Interviewer: The target is a polymerase nucleotidyl transferase domain-containing protein from an Anaerolineae bacterium: MARLTLLELIAEVQAFLRRLGATEAILFGSRARGEELLNSDVDLVIISPNFAGRTFPERLRLLQEQWTLPLFLEGLPYTPEEIEELRHSRGIVARALEEGIHIHCGCVYGEQIVRALRPEELP

The starting binder is a nanobody: QVQLQESGGGLVQAGGSLRLSCAVSGSSISDSNFDWYRQAPGKQRELVASLNSDDYTYYADSVKGRFTITRDNAKNTVYLQMNSLKPEDTAVYYCHALIPTRDSDRPYKTYWGQGTQVTVSS

A model of the two together, with the target as the first chain:
């Protein structure tokens, strides 16, 4: 794939979230700022309650199993509870939450993970 | 700067063996987790084997009993011994490291090697 637009990347991230069973991601870094090189990594914070009880390496492996783009994923997989603690820190996650692009899969967690967006739910 | 350098790939006959190496520079490997992934043309990248910092291992069902992941901390190198190779093992093999950081909200940083080609002829 020679080049992805931001909108194409967002759509691929939404599909990734559905396969993973996660509801939200925050795109940050160069691709969120429009400063990316052709081969720049994709930087994502991924939020799911399903990460609870899993170690960070286990979570990273779950991301890699579902990631299909030829670009490398630099993922930060956290539970909603962990995000609320990190939101008030001075770290990379807090900055991503403030400055990044928030991507929602269009699914309501705990109801139907694979539910497709209705046309009126699209921008 | 952390860098991963794979080597040991090549052409081998079915039933043969290869040992892949992943030499790590810029960090000690003793507290790190490592994976080997592979990707065949037109297929998704798949996890083949994992080695945790406590030496616990995982293998994909397709390679169990044939592949062994090990490490040598003195040489700062991770290995994948591949025995009883089959044509379906043909792929580019990637070393993947999860190296601890001191940053509480990025407890591991990931690194990839450039890959090494393994081709198994029938």

Where do they meet?

Designer: The nanobody's CDR1 and CDR2 face a target helix carrying F56, P57, L60, R61 and Q64. CDR3 touches that helix too, and reaches the target's E74, Y78, I92 and V93. Numbering runs sequentially along each chain, without an antibody scheme. Every structure and outcome here is computed, with no lab measurement behind it.

Interviewer: Is Y108T in the binder's CDR3 likely to hurt the interaction?

Designer: Yes, it is predicted to hurt badly. Y108 rests against the target's F56 and P57, and the threonine variant has no reliable placement. A short side chain probably cannot replace the ring's broad surface.

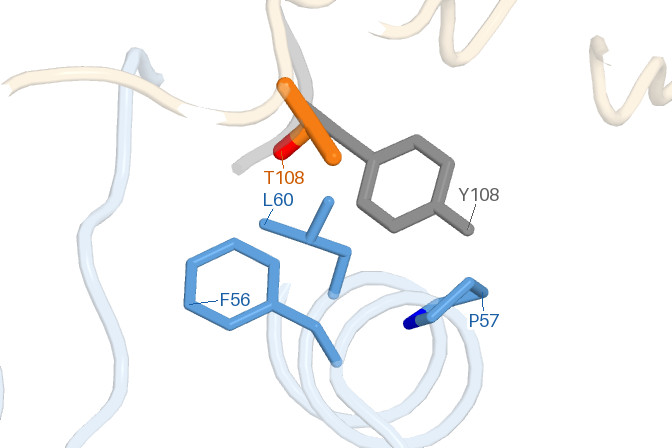
Y108T overlaid on the earlier pose near target F56, P57 and L60, with the old side chain gray, the new orange and target residues blue. Only one of the repeated predictions is pictured each time, with dashes for its possible hydrogen bonds; the text follows the consensus of the predictions, so the two can differ.

Interviewer: Would ordering S50E, D103K and T110K together give me a better binder?

Designer: No, a worse one is expected. S50 in CDR2 and D103 in CDR3 only graze the target, while T110 hydrogen-bonds to its E74. Lysine might seem to suit that acid, but the pose becomes uncertain and the contacts don't explain why.

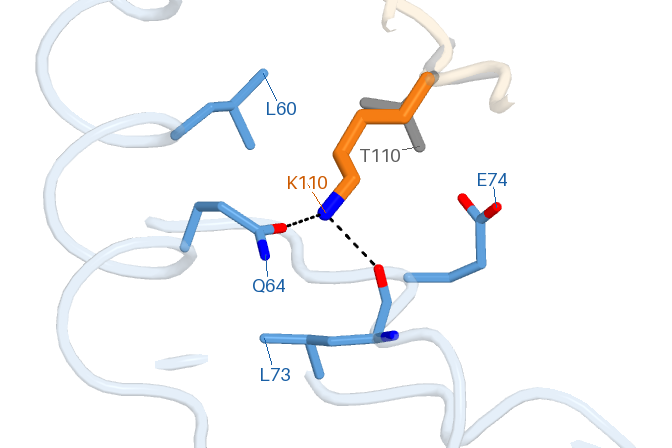
T110K beside target L60, Q64 and E74.

Interviewer: Characterise the effect of D105S with T110Y.

Designer: Unfavourable: predicted binding suffers. D105 hydrogen-bonds to the backbone of target I92 and V93, where serine may be a poor stand-in for a carboxylate. Replacing T110 could also matter, and no dependable pose emerges.

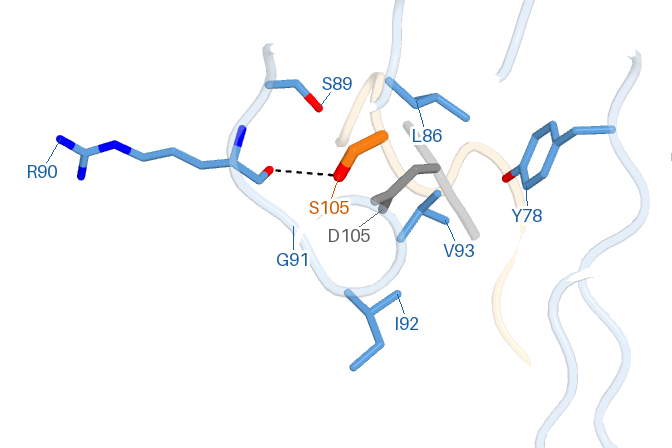
D105S near target Y78, G91, I92 and V93.

Interviewer: If the incumbent, our best design so far, acquires R106K, which way does binding move?

Designer: Sharply downward, in the prediction. R106 forms a salt bridge with target E74 and lies against L76 and I92. Lysine keeps the charge, yet cannot be placed confidently, suggesting that arginine's reach and flat guanidinium group matter.

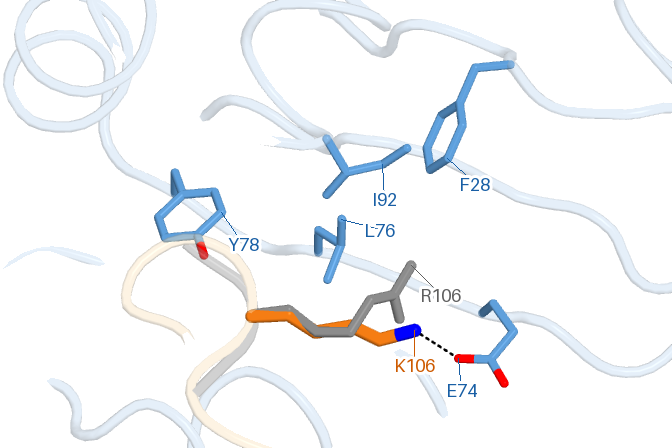
R106K among target E74, L76 and I92.

Interviewer: How would N52Y, D105I and Y108F change the interaction?

Designer: They are predicted to weaken it greatly, leaving no trustworthy pose. They replace the asparagine that hydrogen-bonds to target R61, remove the carboxylate at 105 and strip the hydroxyl from 108. Any of these could be responsible.

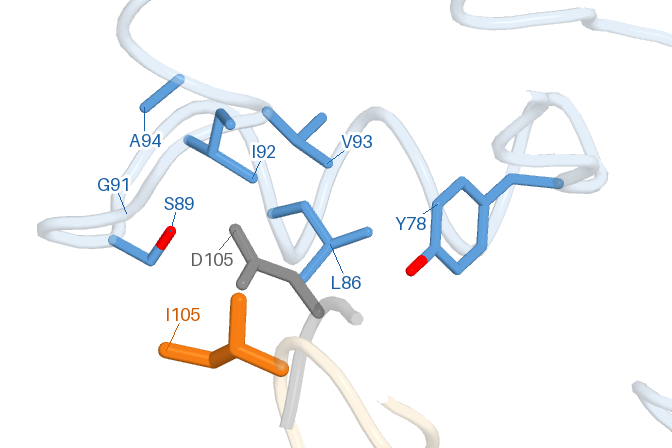
D105I beside target Y78, G91, I92 and V93.

Interviewer: Consider D35F with S50N. Does that raise, lower or preserve binding?

Designer: It lowers modelled binding, and the placement becomes doubtful. D35 in CDR1 makes a salt bridge with target R61, which phenylalanine cannot do. That is a plausible cost, though S50N may contribute. The starting design remains the incumbent.

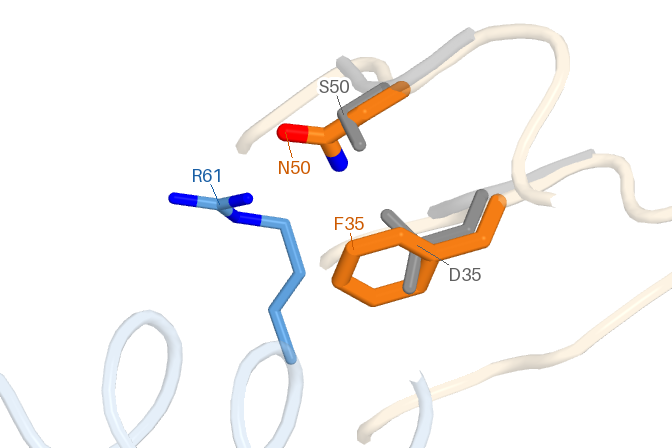
D35F and S50N around target R61.

Interviewer: Is S104R likely to hurt?

Designer: No, it is predicted to help. S104 in CDR3 only brushes target Y78, whereas R104 makes a backbone hydrogen bond to it. The gain may therefore reflect how the loop sits more than the added charge. This variant becomes the incumbent.

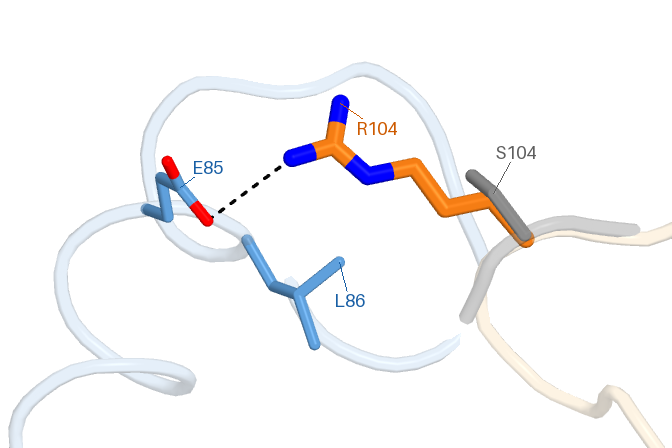
S104R near target E85 and L86.

Interviewer: Would adding N33D and L98I give me a better binder?

Designer: Yes, a far better one by prediction, and both carry forward. Position 33 in CDR1 stays against target P57, and its new carboxylate forms a salt bridge with R61. In CDR3, L98 touches target P57 and L60, while I98 touches P57 and R61. The binder's D105 also settles against target I92. The charge pairing is an attractive explanation, but neither substitution is tested alone.

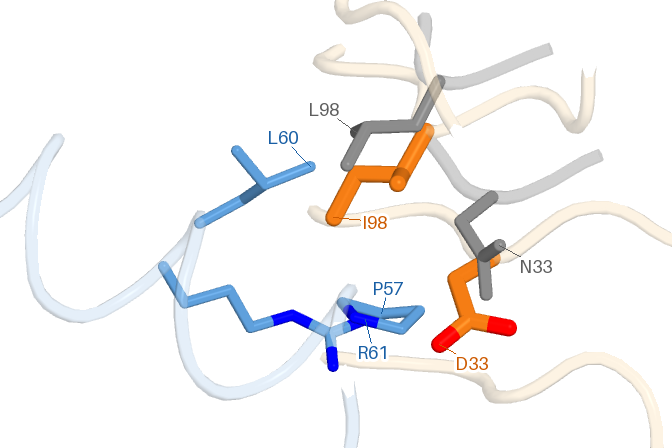
L98I and N33D beside target P57, L60 and R61.

Interviewer: Characterise L51R, K109R and T110E together.

Designer: Favourable: computed binding improves, and all three join the incumbent. K109 hardly reaches target E74, but R109 forms a salt bridge with it. T110 by now only skims target L60 and F72, whereas the longer E110 lies against L60 and Q64 and hydrogen-bonds to Q64. In CDR2, R51 has no lasting contact and N52 loses its bond to target R61. The CDR3 gains plausibly outweigh that loss.

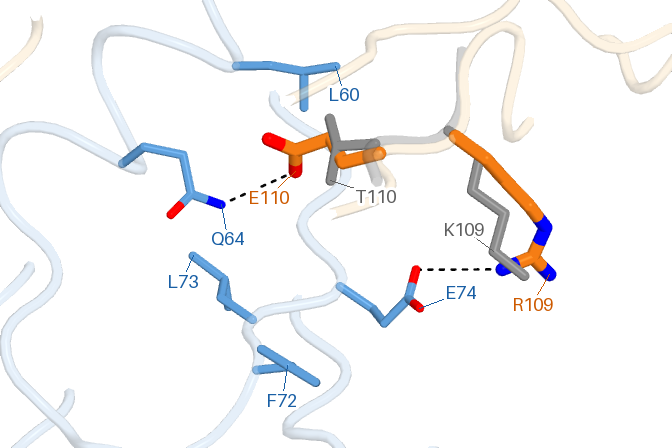
T110E and K109R with target L60, Q64, F72 and E74.

Interviewer: Suppose the incumbent acquires Y108N. Where does binding go?

Designer: Steeply downward, the prediction says, with no credible pose. A small polar amide seems ill suited to the nonpolar patch that tyrosine covers at target F56 and P57.

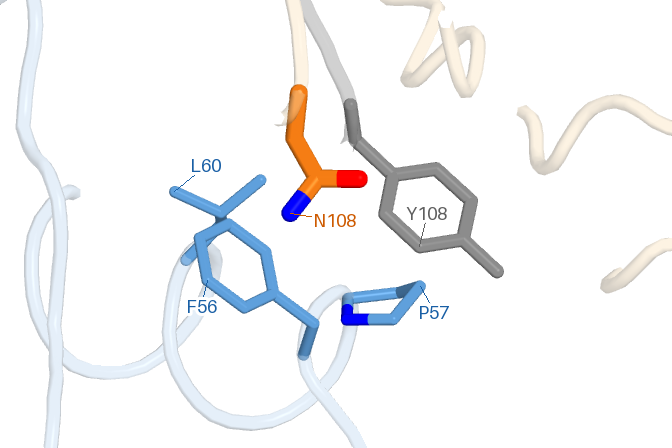
Y108N overlaid on the earlier pose near target F56, P57 and L60.

Interviewer: How would I98H change the interaction?

Designer: It is expected to weaken it severely. In the incumbent, I98 nestles among target P57, L60 and R61. Histidine's polar ring probably fits that space poorly, though its placement is too uncertain to tell.

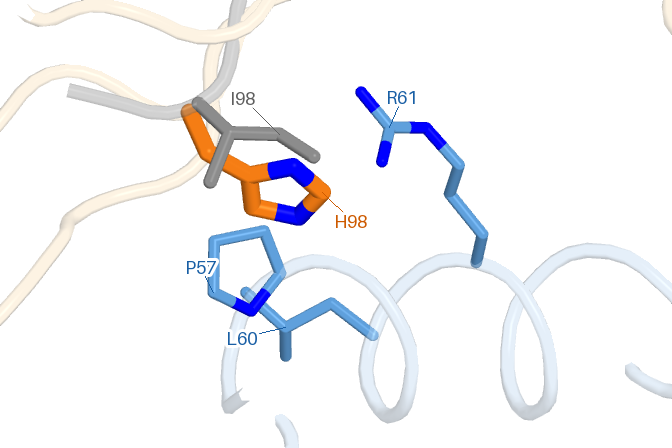
I98H overlaid on the earlier pose near target P57, L60 and R61.

Interviewer: Consider S50G, Y108F and R109Y. Is binding raised, lowered or preserved?

Designer: Predicted binding is greatly lowered. F108 still covers target F56 and P57, but Y109 loses the salt bridge to target E74. G50 makes no stable contact, while the binder's Y58 gains packing and a hydrogen bond with target R61. The lost bridge is a likely cost, although the missing hydroxyl at 108 or glycine's flexibility could count too.

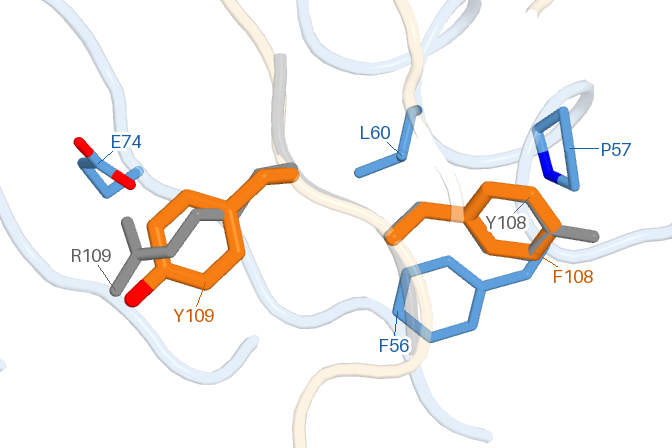
Y108F and R109Y with target F56, P57, L60 and E74.

Interviewer: Is Y108I likely to hurt?

Designer: Yes, a large loss is predicted, and the pose is unresolved. Isoleucine is nonpolar, so hydrophobicity alone appears insufficient against target F56 and P57. Tyrosine's size and flat shape probably matter.

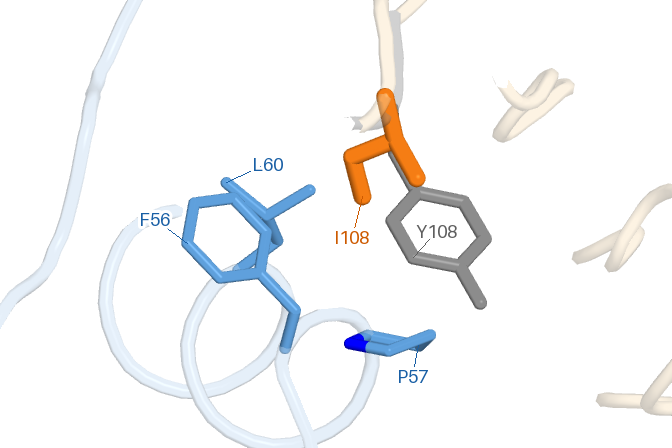
Y108I beside target F56, P57 and L60.

Interviewer: Would ordering I98D with R104K get me a better binder?

Designer: No, a much worse one is expected, with no reliable pose. Aspartate puts a charge where isoleucine supplies nonpolar packing, which may be costly even near target R61. R104 now leans on target L86, and lysine could disturb that too.

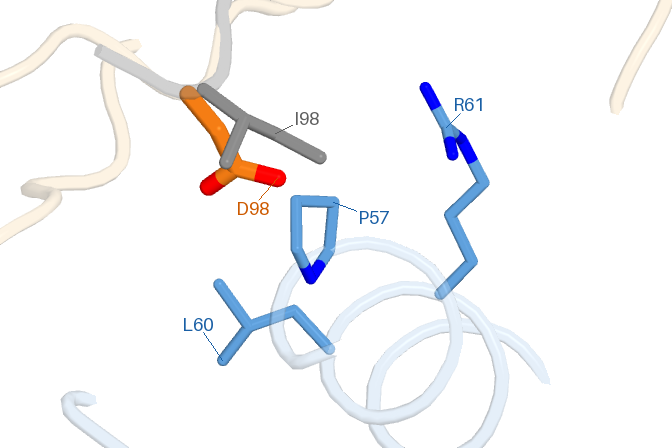
I98D overlaid on the earlier pose near target P57, L60 and R61.

Interviewer: Characterise F34Y, D105S and P107V together.

Designer: Strongly unfavourable for modelled binding, and the pose is unclear. F34 in CDR1 scarcely meets target R61, but D105 holds the target's backbone at I92 and V93, and P107 sits against its F56. Losing the carboxylate and proline's rigidity may unsettle CDR3, though the effects cannot be separated.

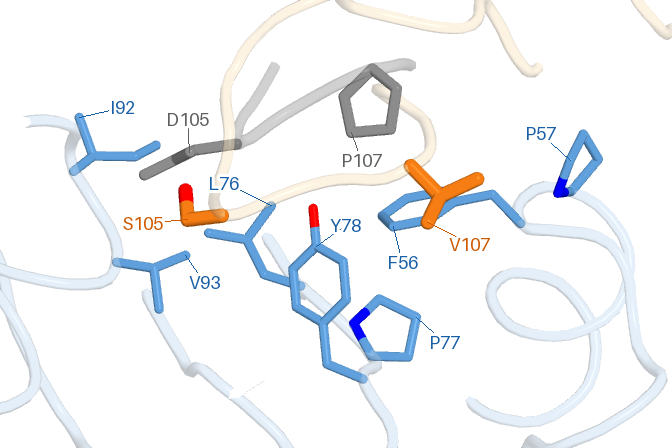
D105S and P107V overlaid on the earlier pose near target F56, Y78, I92 and V93.

Interviewer: If the incumbent acquires D33Y, F34L and P107Q, which way does binding move?

Designer: Far downward, by prediction, without a convincing placement. Tyrosine cannot keep D33's salt bridge to target R61, glutamine replaces the proline against target F56, and F34L might alter the nanobody's own packing. The blame could be shared.

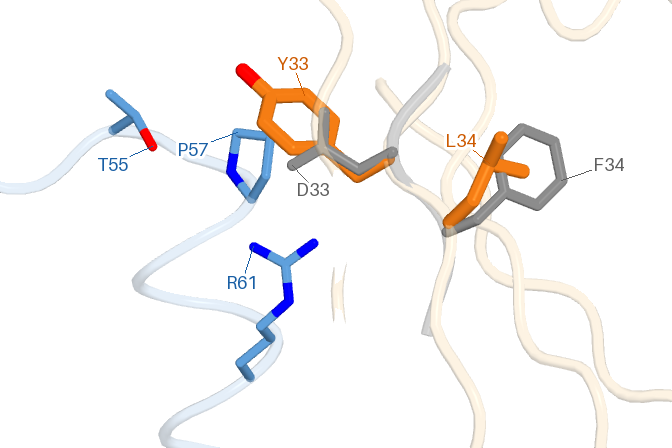
D33Y and F34L overlaid on the earlier pose near target T55, P57 and R61.

Interviewer: Which design comes out best overall?

Designer: The one carrying N33D, L51R, L98I, S104R, K109R and T110E. Its interface is confidently modelled, and its predicted binding is far better than at the start: QVQLQESGGGLVQAGGSLRLSCAVSGSSISDSDFDWYRQAPGKQRELVASRNSDDYTYYADSVKGRFTITRDNAKNTVYLQMNSLKPEDTAVYYCHAIIPTRDRDRPYREYWGQGTQVTVSS

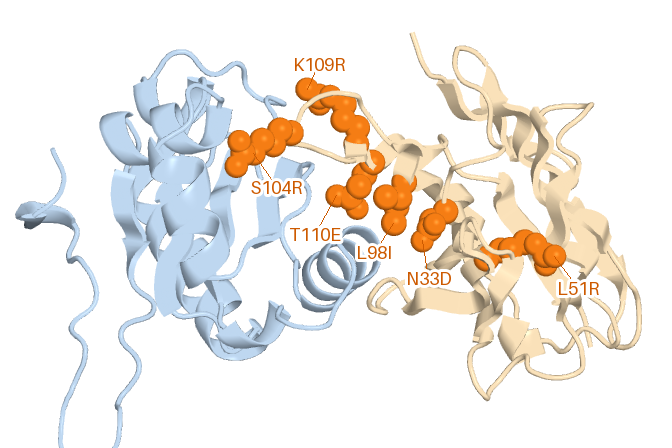
The final complex, with the target pale blue, the binder pale orange and side chains that differ from the start as orange spheres.

Interviewer: So what does this target want from a binder?

Designer: The predictions favour nonpolar packing flanked by matched charges. The binder's I98 fits against target P57, L60 and R61, with P107 on F56, Y108 on F56 and P57, and framework W112 on Q64 and F72. Binder aspartates at 33 and 35 pair with target R61, and arginines at 106 and 109 with target E74. D105 bonds to the target's backbone at I92 and V93, E110 bonds to its Q64, and R104 rests on its L86.

The clearest things to avoid in the binder are smaller, nonaromatic residues at 108, lysine at 106 and histidine at 98, each unfavourable alone. Replacing D33, D35, D105, P107 or R109 also looks risky, though that evidence comes only from combined substitutions.